# Design review: a nanobody against a KTSC domain protein

The nanobody covered a surface of a KTSC domain-containing protein from Bacillota made up of a helix with exposed hydrophobic side chains, the largely polar loop after it, and neighbouring strands. All structures here were modelled, so every effect on binding is a prediction, not a measurement.

Target sequence: MNIVHLEPEEFVNQAFKTSSKITSRIYIVDGKAAVMVYLCQDKNNLYYMDRAQTTKEKQYEIDHMDFYELHAQLYRKIALDQKMREHIN

Starting nanobody: QVQLVETGGGLVQAGGSLRLSCAASGNISSIDIMGWFRQAPGKQRELVAAIFSDGYTDYADSVKGRFTISRDNTKGSVYLQMNSLKPEDTAVYYCAALASVGEDRYRDYWGRGTQVTVSS

Co-folded model of the target and the binder:
């Protein structure tokens, strides 16, 4: 299953288009930054969007992270969680 | 089942304001996300604003700073405050919801729409 990052507007459109369950997870990035991730899926793809979990200050910390490093970490965490769920189930 | 009914549309001059309301009925506890979409003649339906169950809100770029989505969690109602209206905002506005219909199965529900017309 492919993991696809979407901007928030794209994510909402995708969720309505596929009538998909929206779930959420919180990931700790770089050992300290809490990132809220919303997920939805179709047959082939798991879509996600991200935001800071709590305050405007924590959003500022995420906004100043390297975009590619942030999403590389999120991708690995989401992929690991997906494999764990498939194995157990 | 979820039923959605929009109210508050109408004719307004550019620069004016309107407040749309969406009343949800039926199994409202199953609703995960609600939002407003709009469709102008000859155009594709587009997202205007969405509000998640945890209160997170998202807006189309074209309406940021002018429109505000809000929700009454106890009534399952959602609102769209539209300020500084432009002729380009003229469209039929639809309330929409994603809701569980059992286990991990979801369905989108749509209102019939309310016309908003902004004259110059």

Numbering runs sequentially along each chain and follows no antibody scheme. The target's helix presented Val12 and Phe16, its loop Ser19 to Ile22, and its strands Tyr38, Met49 and Arg51. Each step was built on and compared with the template, meaning the best design so far.

## Step 1: D104S

Asp104, in the binder's CDR3, formed a salt bridge with target Lys21. With serine there, predicted affinity was essentially unchanged. Ser104 made no lasting contact, suggesting that the bridge had contributed little.

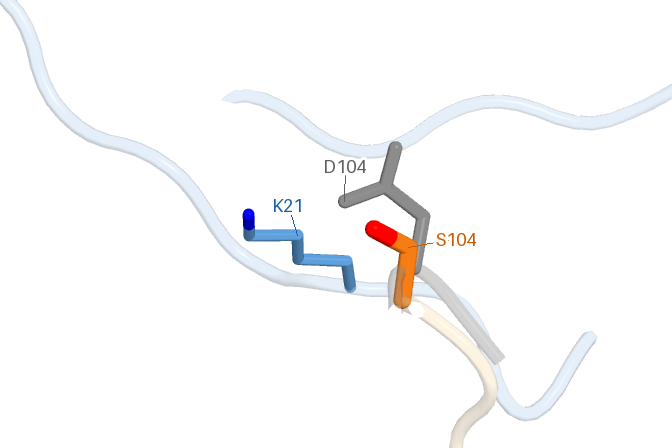
D104S beside target Lys21, with the old side chain in gray, the new one in orange and the target's residues in blue. Here and below, any dashes link polar atoms that lie close in one sampled model; the description keeps to bonds found in a majority of the models.

## Step 2: D32R

Asp32 in CDR1 only grazed target Ile22. Arginine left the modelled interface about as good as before. It too merely brushed Ile22, so the reversed charge apparently found no partner.

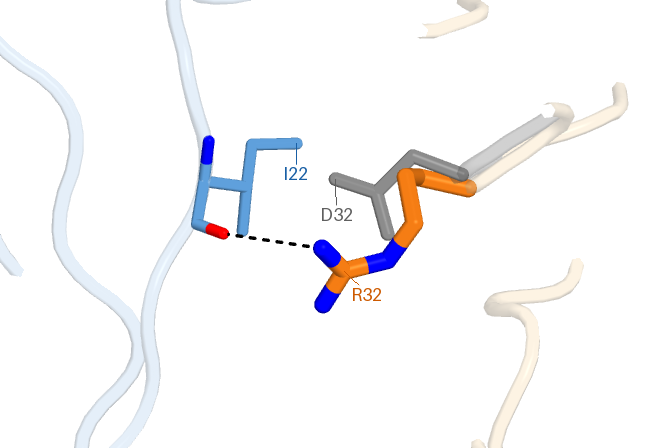
D32R beside target Ile22.

## Step 3: D32F

The same Asp32, at the fringe of target Ile22, became phenylalanine. Predicted affinity held steady. The ring scarcely reached Ile22, and new contacts elsewhere, from binder Phe52 to target Met49 and binder Asp108 to target Phe16, brought no net benefit.

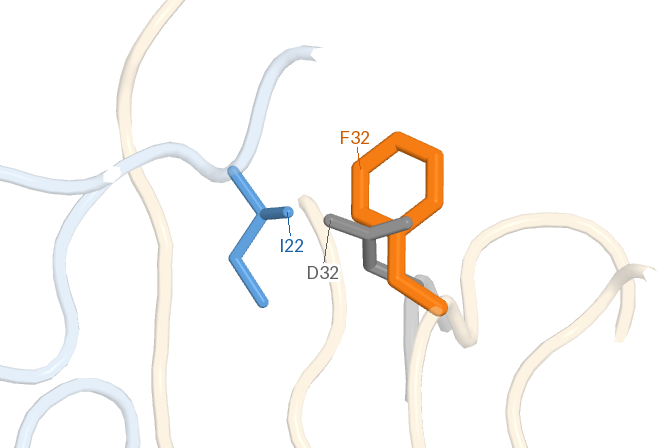
D32F beside target Ile22.

## Step 4: D54M

Asp54 in CDR2 lay against target Tyr38, hydrogen-bonded to it and formed a salt bridge with Arg51. Methionine made little difference to predicted binding. It only skimmed Tyr38, while binder Asp32 and Phe52 settled against target Ile22 and Met49 respectively, perhaps offsetting the lost polar bonds.

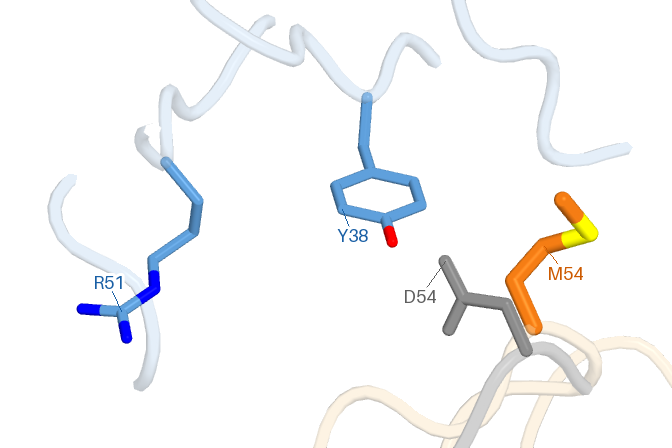
D54M with target Tyr38 and Arg51.

## Step 5: L98W

Leu98 in CDR3 sat where the target's helix meets its loop, against Ala15, Phe16, Ser19 and Ile22. Tryptophan was predicted to diminish binding severely. The nanobody could no longer be placed reliably, possibly because the indole was too large for this corner.

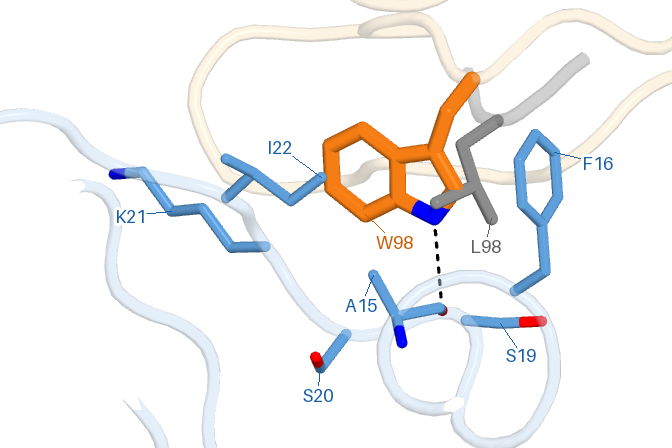
L98W among target Ala15, Phe16 and Ser19 to Ile22.

## Step 6: A50M and F52G

In CDR2, Ala50 touched target Val12, and Phe52 touched Phe11, Val12 and Tyr38. When they became methionine and glycine, predicted affinity fell steeply, and no dependable binding geometry emerged. Crowding at Val12 or loss of the ring spanning helix and strand could each have been responsible.

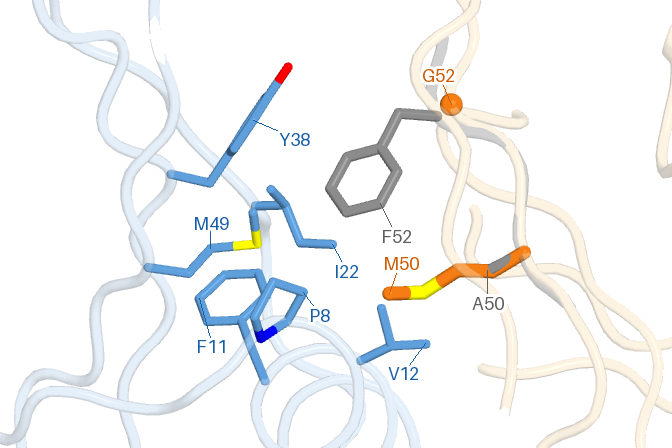
A50M and F52G, laid onto the template's pose, near target Phe11, Val12 and Tyr38.

## Step 7: A96L

Ala96 in CDR3 rested its methyl group on target Phe16. With leucine, the modelled interface deteriorated sharply and the nanobody's placement became uncertain. There was probably room beside the target's ring for only a small side chain.

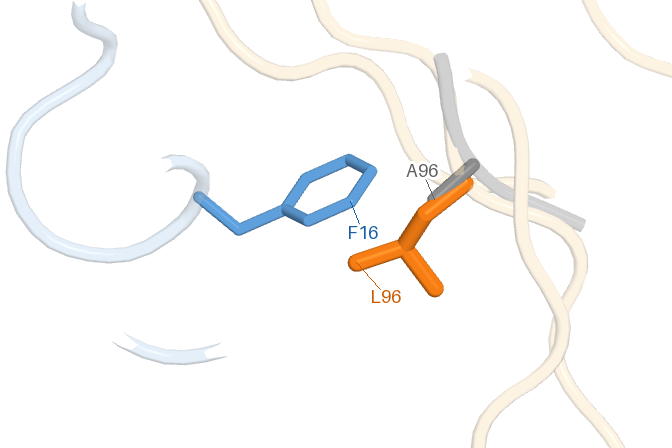
A96L beside target Phe16.

## Step 8: A96L and D108Y

Leucine again replaced Ala96 next to target Phe16, while tyrosine replaced CDR3's Asp108, a hydrogen-bond partner of target Ser19. Predicted affinity decreased greatly, leaving no trustworthy contacts to examine. A96L alone had done likewise, so the tyrosine's effect remained unknown.

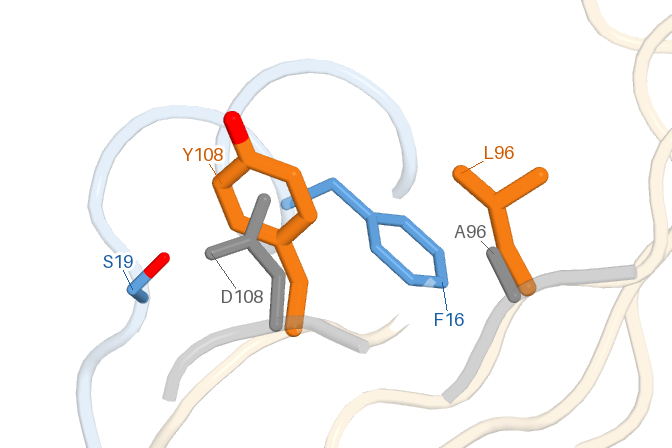
A96L and D108Y with target Phe16 and Ser19.

## Step 9: Y56H and D58N

In CDR2, Tyr56 covered target Tyr38, Met49 and Arg51, while Asp58 touched Pro8 and hydrogen-bonded to the Glu9 backbone. Histidine and asparagine together left predicted affinity about level. His56 kept Tyr38 and Arg51, adding a hydrogen bond to the latter, but lost Met49. Asn58 lost the backbone bond and touched Pro8 and Val12. These exchanges may have cancelled out.

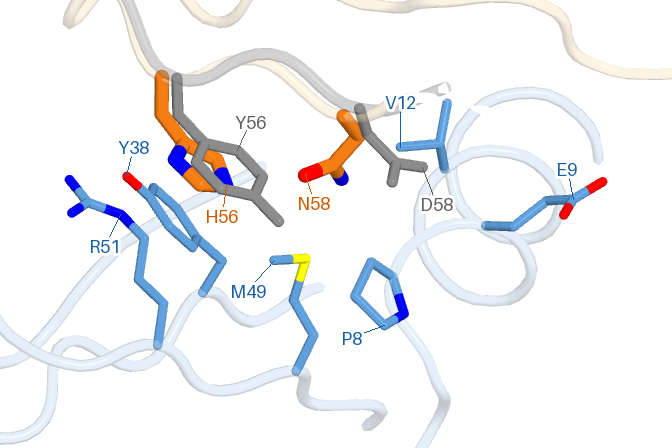
Y56H and D58N with target Pro8, Glu9, Val12, Tyr38, Met49 and Arg51.

## Step 10: A99G

Ala99 in CDR3 had no persistent contact with the target. With glycine, the modelled interface improved, and this variant became the template. Gly99 made no steady contact either, but binder Asp32 now met target Ile22, binder Phe52 met Met49, and the bridge from binder Asp104 to Lys21 was lost. The same packing gains had not helped in step 4, so the contacts alone did not explain the result. Glycine's backbone freedom may have let CDR3 sit more comfortably.

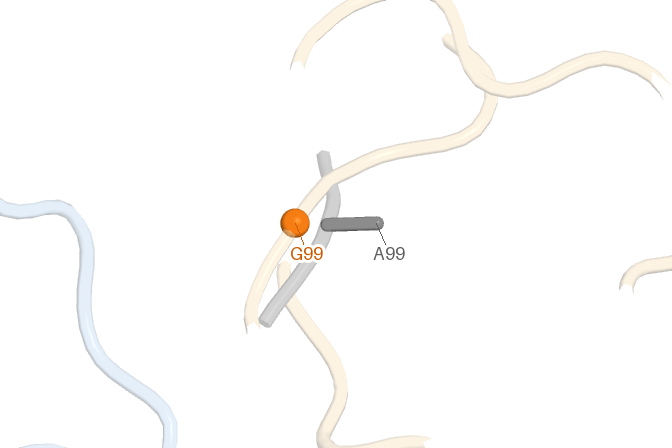
A99G, with no target residue near enough to draw.

## Step 11: L98Y and Y106D

Binder Leu98, against target Ala15, Phe16, Ser19 and Ile22, became tyrosine, and CDR3's Tyr106, against target Ser20 and Lys21, became aspartate. The pair was predicted to diminish binding drastically, and the complex could not be modelled with confidence. An oversized ring at position 98 would echo step 5, although lost packing at 106 might also have mattered.

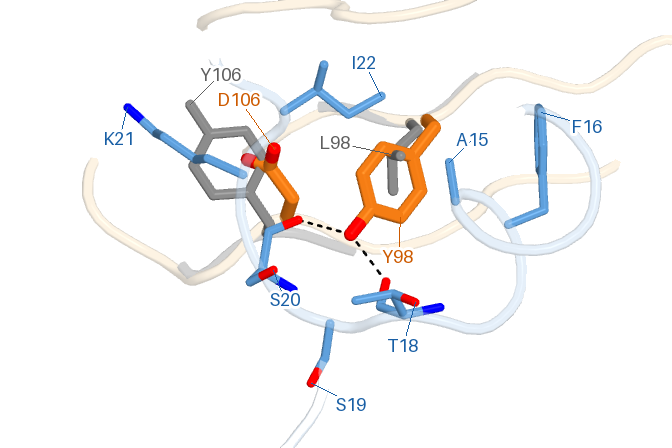
L98Y and Y106D with target Ala15, Phe16 and Thr18 to Ile22.

## Step 12: Y106R

Binder Tyr106 lay along target Ser20 and Lys21. Predicted affinity hardly moved with arginine. Arg106 kept both contacts despite bringing a positive charge near Lys21, and binder Ile33 picked up target Val12. A long side chain could evidently stand in for the ring.

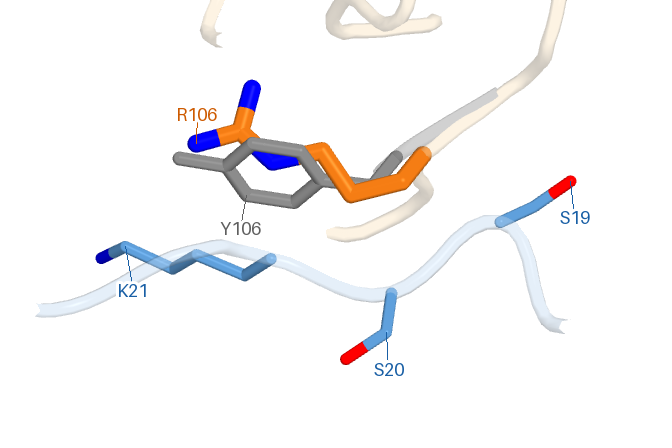
Y106R with target Ser19, Ser20 and Lys21.

## Step 13: D58Y and Y106F

Binder Asp58, which touched target Pro8 and bonded to the Glu9 backbone, became tyrosine, while Tyr106, on target Ser20 and Lys21, became phenylalanine. Predicted affinity rose, and both mutations joined A99G in the template.

Tyr58 gave up the hydrogen bond and lay against Pro8 and Glu9, Phe106 kept its loop contacts, and binder Ile33 gained contact with target Val12. Aromatic rings stack well on proline, and removing a negative charge near Glu9 may have helped, but neither mutation was tested alone.

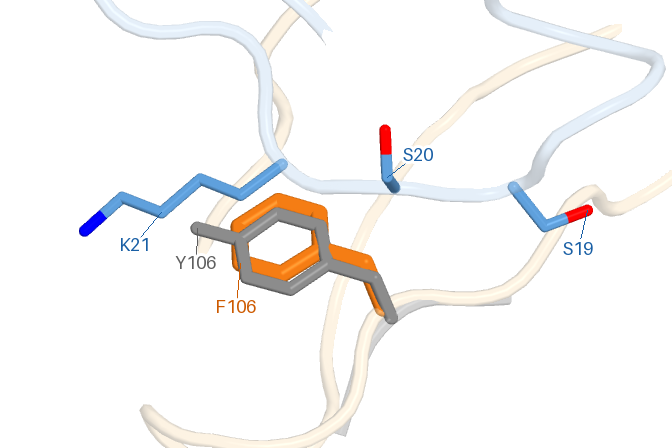
Y106F with target Ser19, Ser20 and Lys21.

## Step 14: F52Y and D108L

Binder Phe52 nestled among target Phe11, Val12, Tyr38 and Met49, and binder Asp108 hydrogen-bonded to target Ser19. With tyrosine and leucine in their places, the modelled interface deteriorated badly, and no reliable arrangement was found. Burying a hydroxyl among hydrophobic residues, losing the Ser19 bond, or both could account for this.

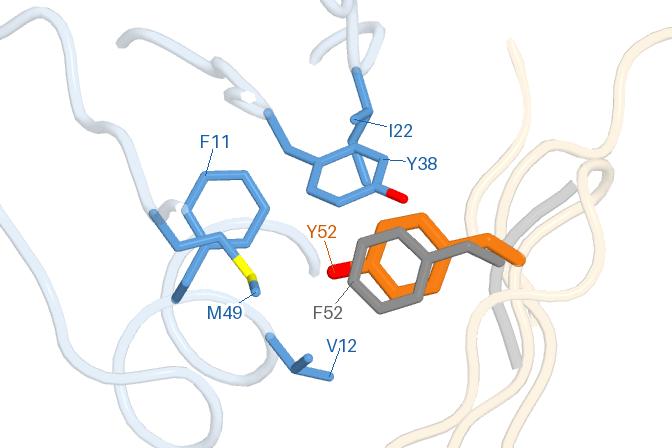
F52Y, laid onto the template's pose, among target Phe11, Val12, Ile22, Tyr38 and Met49.

## Step 15: L98W

In the current template, binder Leu98 touched target Ala15, Phe16 and Ile22. Tryptophan again made predicted affinity fall sharply. Trp98 contacted Phe16, Thr18, Ser19 and Ile22 and hydrogen-bonded to the Ser20 backbone, but left Ala15. Binder Phe106 also lost target Ser20, and Asp108 lost its bond to Ser19. The bulky ring seemed to win contacts at its neighbours' expense.

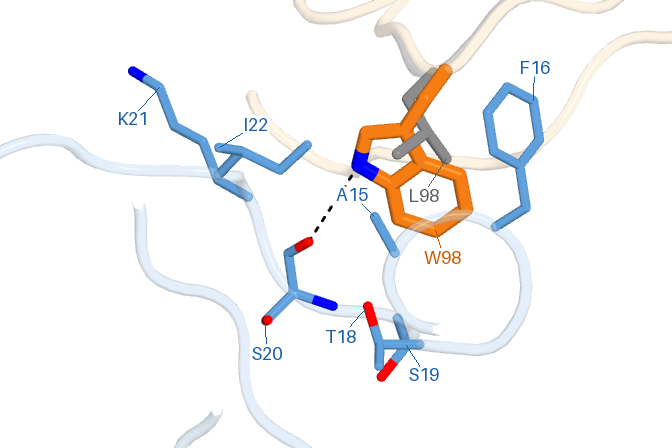
L98W among target Ala15, Phe16 and Thr18 to Ile22.

## Step 16: S30R

Ser30 in CDR1 had no stable partner on the target. Arginine was predicted to boost binding and was carried into the template. Arg30 reached target Lys21 and lay against it. The added packing may have outweighed repulsion between the two positive charges, though the contacts gave no firm explanation.

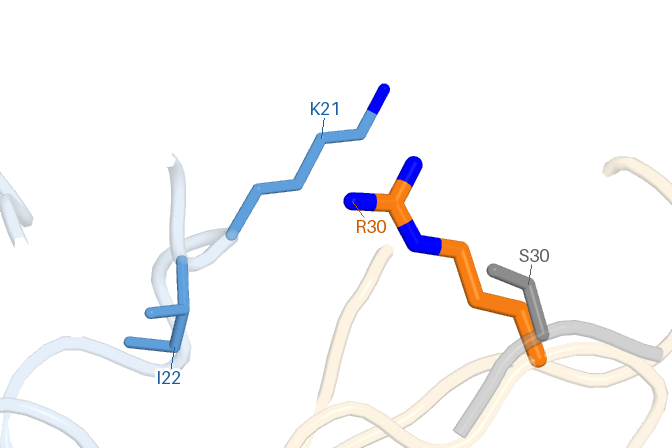
S30R with target Lys21 and Ile22.

## Step 17: Y56D

Binder Tyr56 spread across target Tyr38, Met49 and Arg51. Predicted affinity decreased with aspartate. Asp56 hydrogen-bonded to Tyr38 and formed a salt bridge with Arg51, which also gained a backbone hydrogen bond from binder Thr57 but lost its bridge to binder Asp54. The rearranged polar bonds probably did not repay the missing ring, a feature that histidine had preserved in step 9.

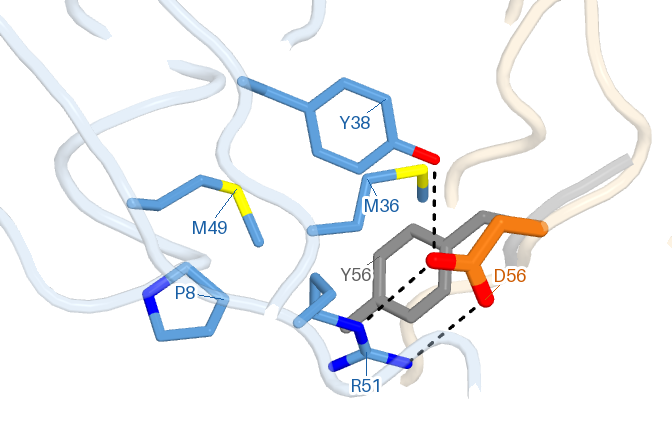
Y56D near target Tyr38, Met49 and Arg51.

## Step 18: L98E

Binder Leu98, touching target Ala15, Phe16, Ser19 and Ile22, became glutamate. The modelled interface deteriorated. Glu98 kept Phe16 and Ser19 and bonded to the Ser20 backbone but lost Ala15 and Ile22, while binder Phe52 lost target Met49. A charged group was likely a poor substitute in this partly hydrophobic corner.

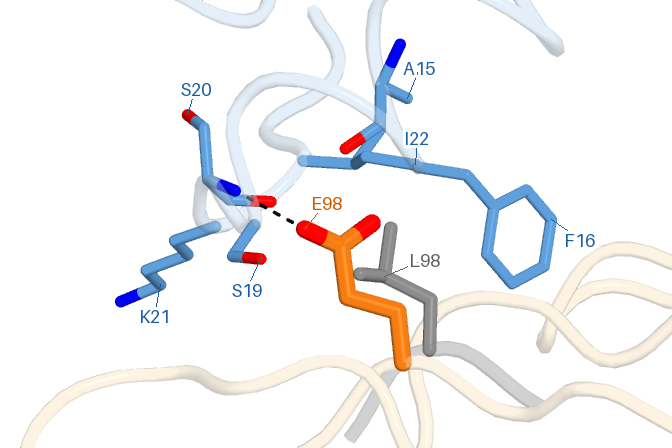
L98E among target Ala15, Phe16 and Ser19 to Ile22.

## The resulting design and what the target wants

The best design came from step 16 and carried S30R, D58Y, A99G and Y106F. Its modelled interface was much improved over the start and was predicted with confidence.

Final nanobody: QVQLVETGGGLVQAGGSLRLSCAASGNISRIDIMGWFRQAPGKQRELVAAIFSDGYTYYADSVKGRFTISRDNTKGSVYLQMNSLKPEDTAVYYCAALGSVGEDRFRDYWGRGTQVTVSS

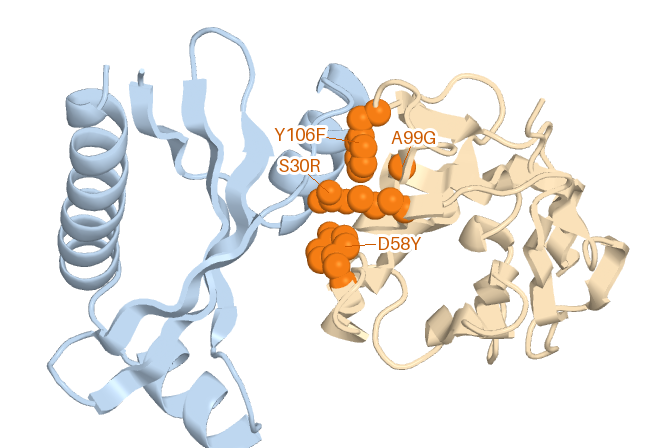
The final complex, with the target in pale blue, the binder in pale orange and the side chains changed from the start as orange spheres.

The predictions favored a closely fitted hydrophobic core over the target's helix. Binder Ile33, Phe37, Ala96, Leu98 and Trp110 surrounded target Phe16, while binder Leu47, Ala50 and Phe52 covered target Val12. Single mutations supported a small residue at binder position 96, leucine at 98 and a ring at 56. The case for keeping Ala50, Phe52 and Asp108 rested only on paired mutations.

Around that core, the predictions favored glycine at 99, arginine at 30, and tyrosine at 58 together with phenylalanine at 106, while positions 32, 54 and 104 tolerated the substitutions tried. They argued against adding bulk near target Phe16 and against trading the packing of binder Leu98 or Tyr56 for acidic side chains, even when new hydrogen bonds or a salt bridge appeared.